The target was the large ribosomal subunit protein mL49 from Tuber, or possibly one domain of it.

Target sequence: MLPTTNCYIVQRKIEPLPYFVHRTENNNFPVYQEYKAGGNKLQTRIRRVEGNLQFLRDQIESALRMEKGQVKISSLAGHVIVKGRRRDEIVRFLSDLGF

Starting nanobody, numbered sequentially along the chain: QVQLQESGGGLVQAGGSLRLSCAASGTNLLLYNLGWYRQAPGKEREFVATITFVGRTEYADSVKGRFTISRDNAKNTVYLQMNSLKPEDTAVYYCAVEDILRPGEKYWGQGTQVTVSS

Structure prediction before any mutation:
Amino acid sequence: MLPTTNCYIVQRKIEPLPYFVHRTENNNFPVYQEYKAGGNKLQTRIRRVEGNLQFLRDQIESALRMEKGQVKISSLAGHVIVKGRRRDEIVRFLSDLGF
Amino acid sequence: QVQLQESGGGLVQAGGSLRLSCAASGTNLLLYNLGWYRQAPGKEREFVATITFVGRTEYADSVKGRFTISRDNAKNTVYLQMNSLKPEDTAVYYCAVEDILRPGEKYWGQGTQVTVSS
Repeated sequence: MLPTTNCYIVQRKIEPLPYFVHRTENNNFPVYQEYKAGGNKLQTRIRRVEGNLQFLRDQIESALRMEKGQVKISSLAGHVIVKGRRRDEIVRFLSDLGF
Repeated sequence: QVQLQESGGGLVQAGGSLRLSCAASGTNLLLYNLGWYRQAPGKEREFVATITFVGRTEYADSVKGRFTISRDNAKNTVYLQMNSLKPEDTAVYYCAVEDILRPGEKYWGQGTQVTVSS
């Protein structure tokens, strides 16, 4: 019996996204938990992002239900910076998108 | 195209319980944040509860401890268990789903009436 359509839909890479997140040489997502200077600003950094960082920022704000301004971009570095301890959620987000 | 159908509304006495369901067709909900909103006559639509694609829940203060949102991805359905209902909970309840791949794209059901009599 062939699997249902829902199984294939869940597992496929169907969205042409205007950005790409490159895994590390050890095949890990480049997502790091950090403290900013002063110790009170916990944040999560996504590195190795090519393309439209604003699109990724907007997706993360929506997917994690974050307030505007809680996800920032470092365009020169190719990074997206997310307020708080969000590594596990961001890794799940990237994994579900097929990166 | 996503189509949503709410069910489970009705008339209930204060202190009673109802369970709302919202079933989706046209896509599966696995990569969606799901939510319930409500709108009483003459008022703006207000947030009630949400459950994200990873299962994290949030509730409006007015329903915390009384309402529970859940999702069943296999049945392509989101639920709202409403306990200890009050007349102030009377409203049309809408499910809403948001595609995590396309920020800002939110789809709404047609709503189901919940009426809580005193």

All structures here were computed, and every effect on binding reflects a model's judgment of the interface, not a measurement.

With L31M+N33W+R56K, predicted binding was weaker than for the starting design. The binder's Leu31 had rested against the target's Asp96, Asn33 had hydrogen-bonded to the backbone of Ser62 and Ala63, and Arg56 had engaged Glu89 and the Leu64 backbone. The variant had no reliable placement. Tryptophan may have crowded the helix, and lysine offers fewer hydrogen-bonding options than arginine.

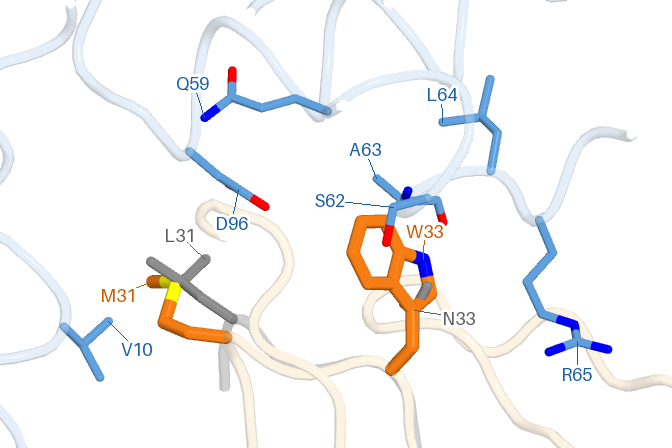
N33W+L31M overlaid on the earlier pose near target Ser62, Ala63 and Asp96, with old side chains gray, new ones orange and target residues blue. Only one of the repeated predictions is pictured each time, with dashes for its possible hydrogen bonds; only those that persist from model to model count as bonds in the text.

L30H increased predicted affinity and became the incumbent. Neither leucine nor histidine at this CDR1 position touched the target consistently, although the neighboring Leu31 gained packing against the target's Arg12. The benefit may have come indirectly, through the way the loop sat.

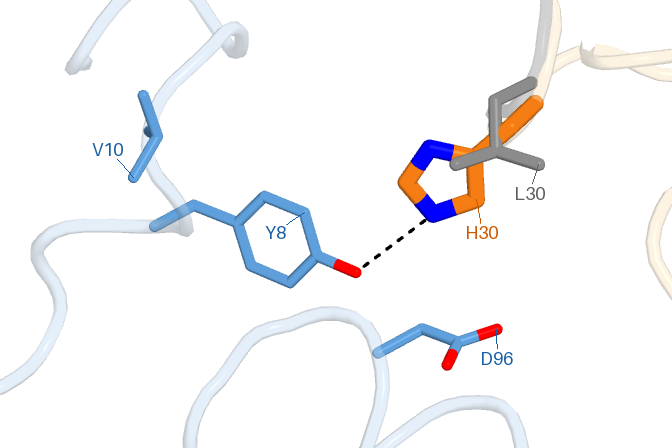
L30H with target Tyr8, Val10 and Asp96.

Computed binding went down sharply with F53G. In CDR2, Phe53 had lain against the target's helical residues Ala63, Leu64, Arg92 and Phe93, and without it the model could not dock the binder with confidence. The ring probably anchored the binder on this largely nonpolar patch, which glycine would leave uncovered.

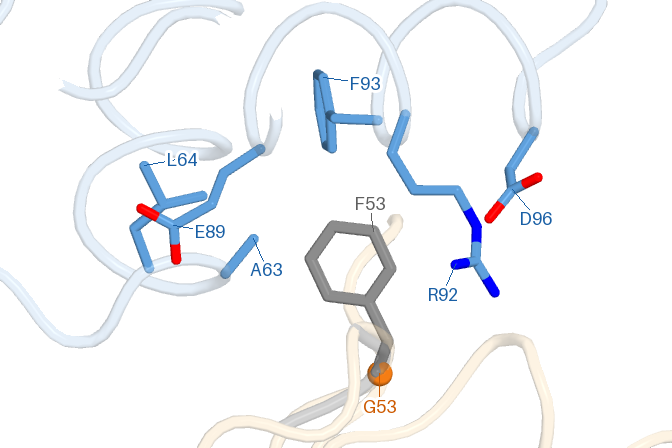
F53G overlaid on the earlier pose, with target Ala63, Leu64, Arg92 and Phe93.

N28L+E98L+L101T came out far behind in the prediction, and its pose was uncertain. Asn28 in CDR1 had made no lasting contact. In CDR3, Glu98 had hydrogen-bonded to the target's Ser62, while Leu101 had packed against Arg12 and Leu97. Leucine could not supply that hydrogen bond and threonine offered less nonpolar surface, so either loss might have mattered.

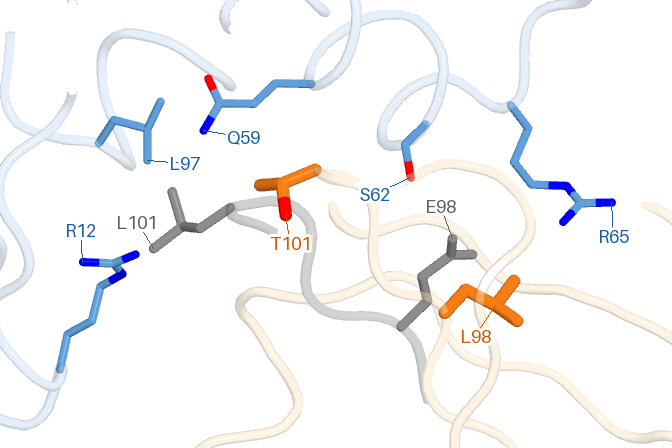
L101T+E98L overlaid on the earlier pose, with target Arg12, Gln59, Ser62 and Leu97.

H30L+L101F was expected to hurt considerably. It undid the earlier favorable replacement and put a ring where Leu101 had met the target's Arg12 and Leu97. No dependable complex emerged, and the effects of the two replacements could not be separated.

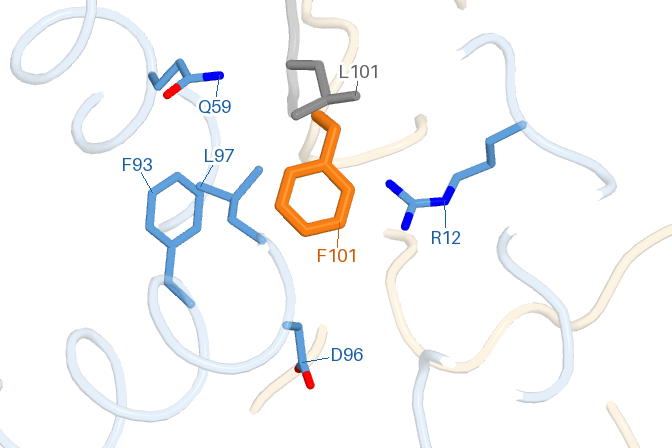
L101F with target Arg12, Gln59 and Leu97.

For L31K+R56Y, predicted affinity decreased steeply, again without a trustworthy pose. The binder's Leu31 had touched the target's Arg12 and Asp96, and a lysine there may have been repelled by the arginine. Tyrosine at 56 removed a positive charge near the target's Arg86, but also gave up the salt bridge to Glu89.

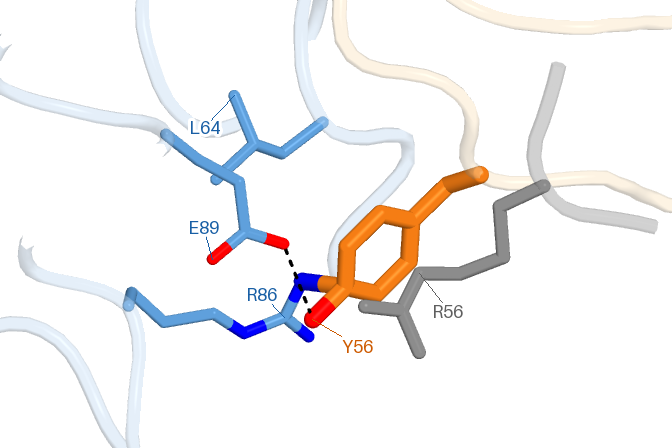
R56Y with target Leu64, Arg86 and Glu89.

L34P+L101F gave stronger predicted binding and took over as the incumbent. The binder's Phe101 kept the backbone hydrogen bond to the target's Gln59 and packed against Phe93, Asp96 and Leu97, leaving Arg12. Position 34 had no steady contact before or after. Elsewhere, the binder's Leu31 lost Arg12, Asn33 lost the Ser62 backbone, and Ile100 loosened from Phe93. Phenylalanine at 101 was thus acceptable alongside His30 and Pro34, though the gain could not be assigned to it alone.

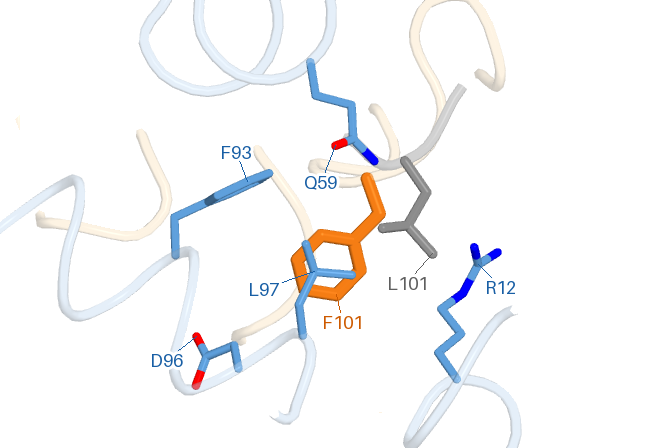
L101F with target Gln59, Phe93, Asp96 and Leu97.

Y32W+P103S lowered computed binding greatly and left the placement in doubt. Tyr32 in CDR1 had not engaged the target steadily, whereas Pro103 in CDR3 had sat against the target's Gln59 and Ser62. Serine may have cost both packing and loop stiffness, although the larger tryptophan could also have contributed.

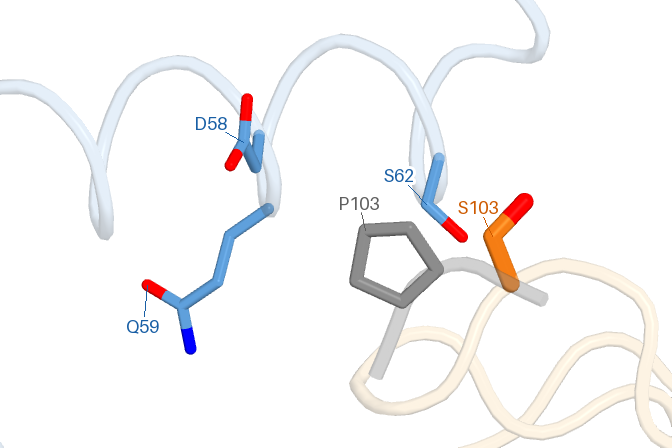
P103S with target Asp58, Gln59 and Ser62.

Predicted binding was much weaker for I100L+R102D, which the model could not position reliably. The binder's Ile100 had only grazed the target, while Arg102 had formed a salt bridge with the target's Glu15. Aspartate might have suited the nearby Arg12, but it would turn attraction to Glu15 into repulsion, a plausible source of the loss.

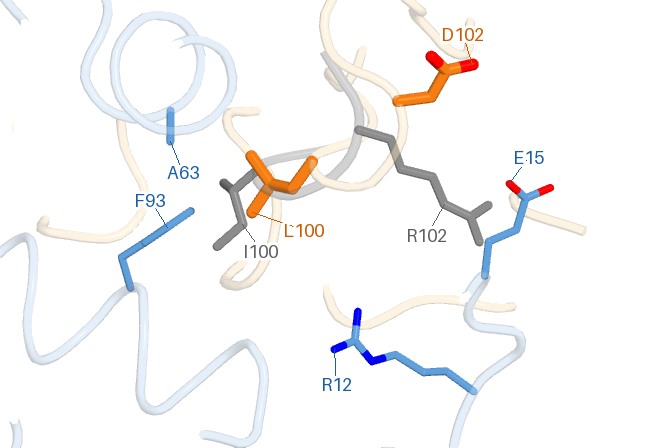
I100L+R102D with target Arg12, Glu15, Ala63 and Phe93.

F53I+E58D also fell far behind in the prediction, with no settled pose. Both CDR2 replacements preserved chemical class but shortened reach. Isoleucine may not have spanned the target patch from Ala63 to Phe93 as the ring had, and aspartate may have fallen short of the target's Arg65, the salt-bridge partner of the binder's Glu58.

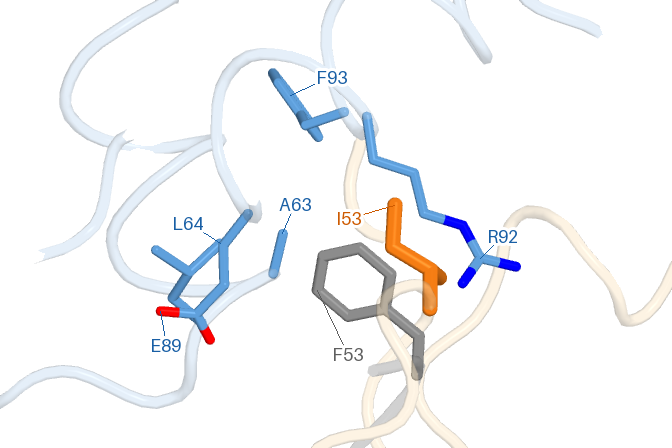
F53I with target Ala63, Leu64, Arg92 and Phe93.

With T52L+D99S+F101L, computed binding went up, and the variant became the incumbent. In CDR2, Leu52 added the target's Leu64 to threonine's contact with Arg65. In CDR3, Ser99 gave up a salt bridge to Arg12 and merely brushed Ser62, while Leu101 left Phe93 and Asp96 to pack against Ile14 and Leu97. The binder's Arg56 regained its hydrogen bond to the Leu64 backbone, Ile100 reached Leu97, and Pro103 lost Ser62. Better nonpolar packing may have outweighed the lost charge pair.

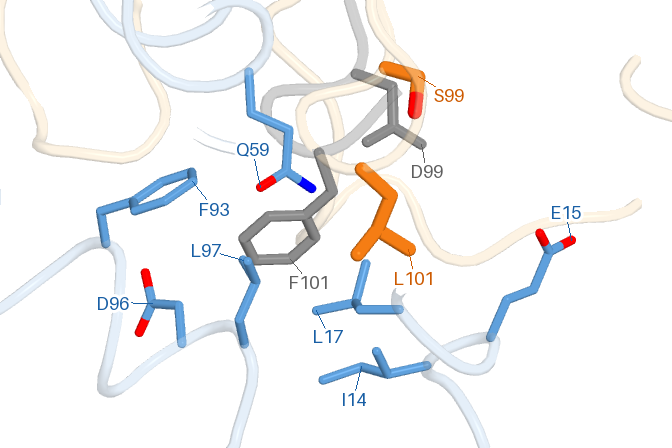
F101L+D99S with target Ile14, Gln59, Phe93 and Leu97.

P34A+K106T decreased predicted affinity by a wide margin. Neither position, in CDR1 and CDR3 respectively, contacted the target steadily in either form, yet the interface shifted. The binder's Phe53 lost Leu64 and its backbone hydrogen bond to Arg92 while gaining Asp96, Asn33 switched from the Ala63 backbone to that of Ser62, and Ile100 gained a backbone bond to Gln59. An effect on loop shape was possible, but these contacts did not clearly explain so large a drop.

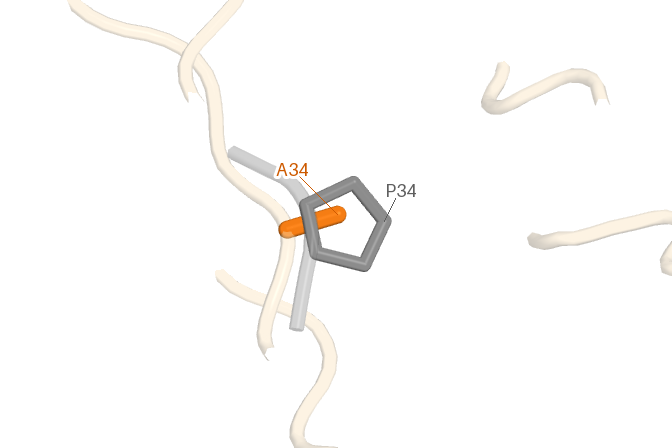
P34A, with no target residue close enough to be drawn.

I100F+L101F was expected to hurt a great deal. The binder's Phe100 kept the target's Ala63, exchanged Leu97 for Phe93 and added a backbone hydrogen bond to Gln59. Phe101 left Ile14 for Glu15 and Leu17 while retaining Leu97. The contacts gave no obvious reason for the decline, though adjacent rings may have been too bulky for this part of CDR3.

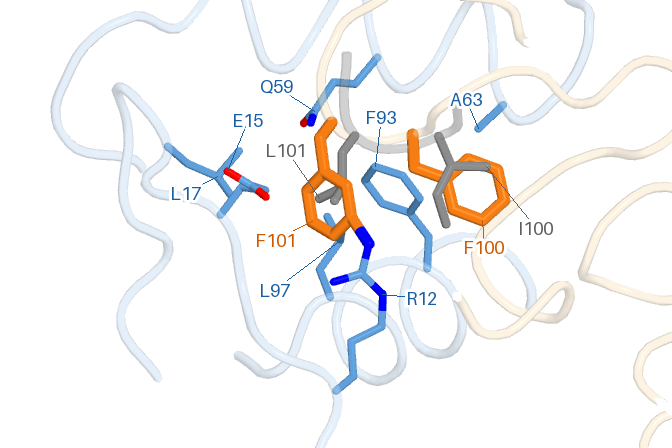
L101F+I100F with target Glu15, Leu17, Ala63, Phe93 and Leu97.

G104Y left predicted binding about the same, and the incumbent stayed. Glycine at this CDR3 position had only skimmed the target's Ser62. Tyrosine packed against that residue, made a backbone hydrogen bond to it and also hydrogen-bonded to Glu61. There was apparently room for a ring, but the added contacts brought no computed advantage.

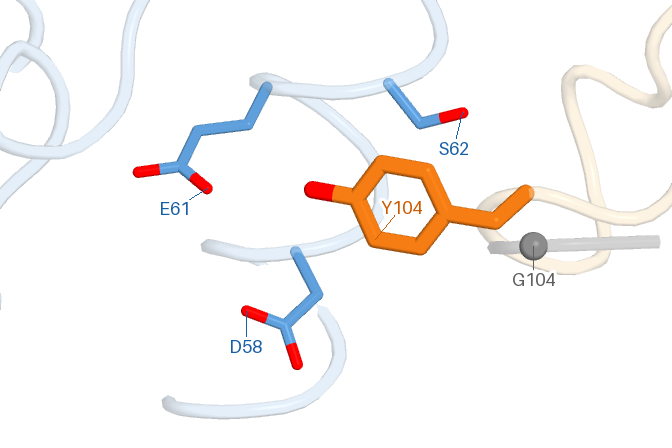
G104Y with target Asp58, Glu61 and Ser62.

R56Y+P103Q made predicted binding far weaker and yielded no credible complex. The binder's Arg56 had held the target's Glu89 and Leu64 backbone, and Pro103 had fitted against Phe55, Asp58 and Gln59. The variant gave up both a charge pair and a compact, rigid residue on the helix, and either could have been responsible.

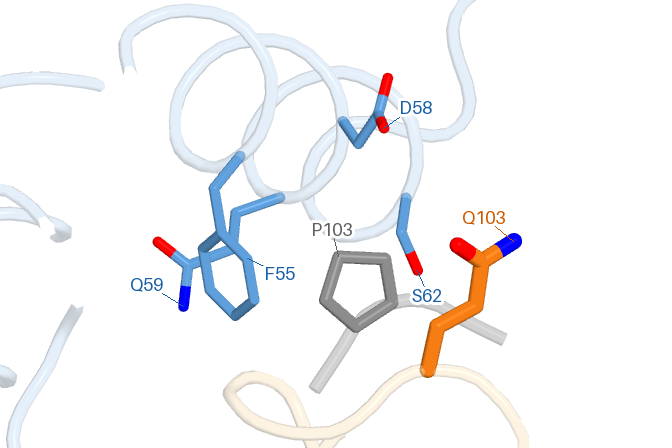
P103Q with target Phe55, Asp58 and Gln59.

Computed binding dropped heavily for R56V+I100V, whose pose was likewise unreliable. Valine at 56 could reproduce neither arginine's salt bridge nor its side-chain hydrogen bonding. At 100, it trimmed a side chain that had packed against the target's Ala63 and Leu97, possibly leaving a gap.

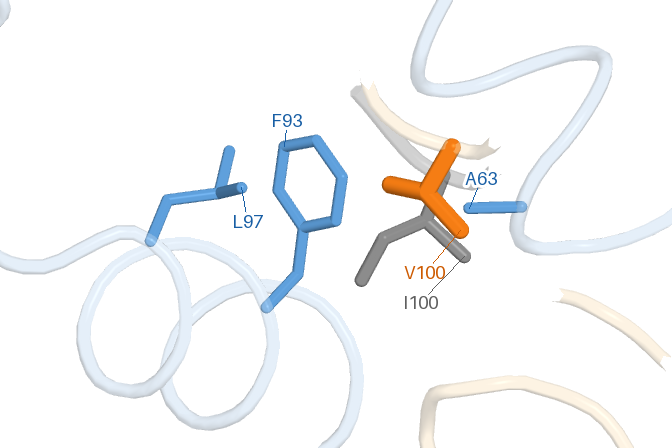
I100V with target Ala63, Phe93 and Leu97.

L31F+L101V came out ahead in the prediction and was carried forward. The binder's Leu31 had made only slight contact with the target's Asp96, whereas Phe31 packed against Ile14. Val101 kept Ile14 and the backbone hydrogen bond to Gln59, trading Leu97 for Glu15. A larger CDR1 side chain and a smaller CDR3 one may have complemented each other around this nonpolar loop residue of the target.

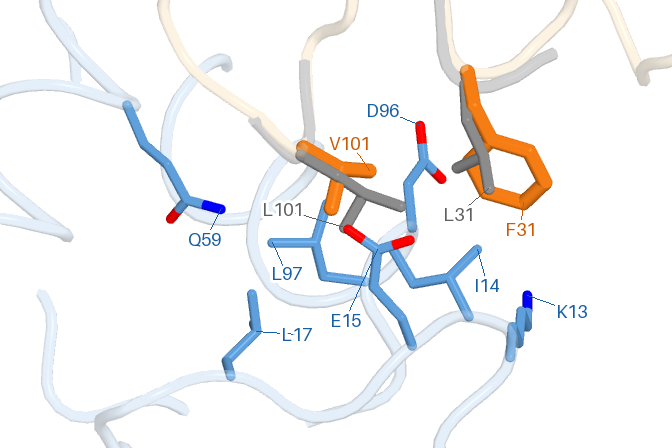
L101V+L31F with target Ile14, Glu15, Gln59 and Asp96.

For T50K+L52I+G104F, predicted affinity decreased markedly and no convincing pose was found. The binder's Thr50 and Leu52 had both packed against the target's Arg65, so lysine probably brought like charges together, and isoleucine may have fitted differently beside Leu64. Phe104 seemed a less likely cause, since tyrosine had been tolerated there.

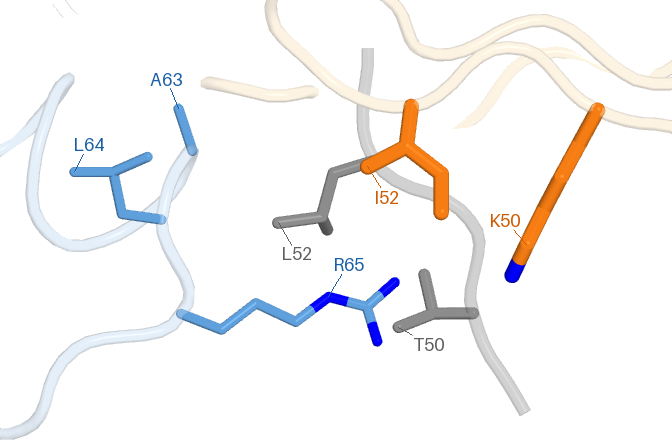
L52I+T50K with target Ala63, Leu64 and Arg65.

V101K+P103R finished well behind the incumbent in the prediction. The binder's Lys101 kept the backbone bond to the target's Gln59 but left Ile14 and Glu15 for Leu97. Arg103 formed a salt bridge with the target's Asp58 and touched Ser62, losing Phe55 and Gln59. The binder's Val54 gained Leu64, while Ile100 lost Leu97. The new charge pair apparently did not compensate for the disrupted packing.

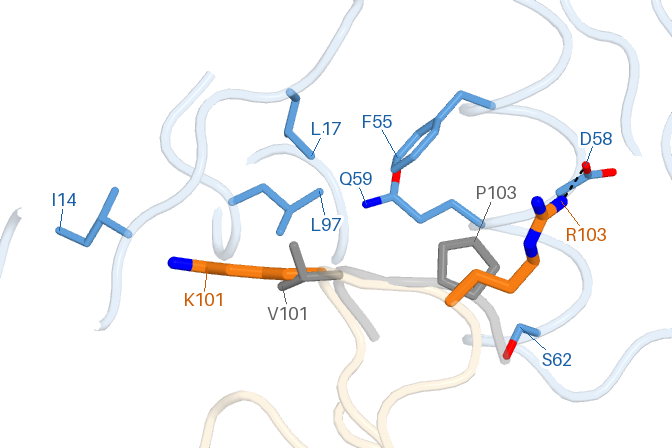
V101K+P103R with target Ile14, Phe55, Asp58, Gln59 and Leu97.

The best design overall carried L30H+L31F+L34P+T52L+D99S+L101V. Its predicted binding was far stronger than that of the start, and its interface was modelled with confidence.

Final sequence: QVQLQESGGGLVQAGGSLRLSCAASGTNLHFYNPGWYRQAPGKEREFVATILFVGRTEYADSVKGRFTISRDNAKNTVYLQMNSLKPEDTAVYYCAVESIVRPGEKYWGQGTQVTVSS

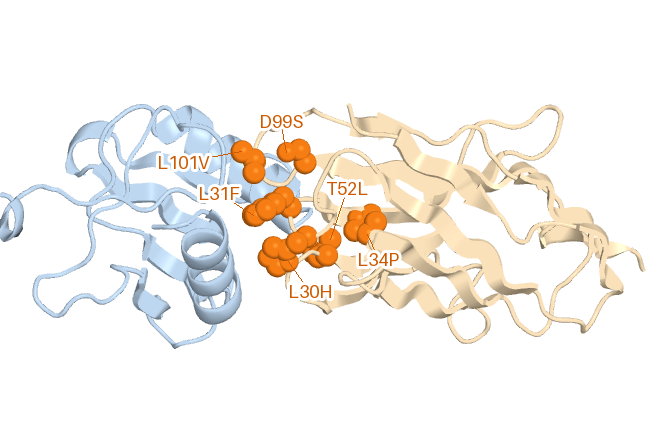
The final complex, with the target pale blue, the binder pale orange and side chains that differ from the start as orange spheres.

The predictions favored a binder that covered the target's nonpolar helical surface, with charge pairs around it. The clearest requirement was an aromatic ring at binder position 53, against the target's Ala63, Leu64, Arg92 and Phe93. Beside it, the binder's Leu52 covered Leu64 and Arg65, and Ile100 covered Ala63 and Leu97. Nonpolar side chains at binder positions 31 and 101, best as phenylalanine with valine, suited the target's Ile14, and the backbone at 101 consistently bonded to Gln59 in reliable poses. Compact Pro103 suited the target's Phe55, Asp58 and Gln59.

The favored charge pairs joined the binder's Arg56 to the target's Glu89, binder Glu58 to Arg65, and binder Arg102 to Glu15. The binder's Asn33 bonded to the Ala63 backbone, and His30, which helped on its own, bonded to Asp96 in the final model. Pro34 appeared worth keeping despite having no steady contact.

The predictions disfavored shrinking binder position 53, replacing Arg56 or Pro103, placing rings at both 100 and 101, and setting like charges against the target's Arg65 or Glu15. Apart from the loss of the Phe53 ring, these cautions rested on combined replacements, so individual blame remained uncertain. Extra hydrogen bonds or salt bridges did not by themselves guarantee stronger predicted binding.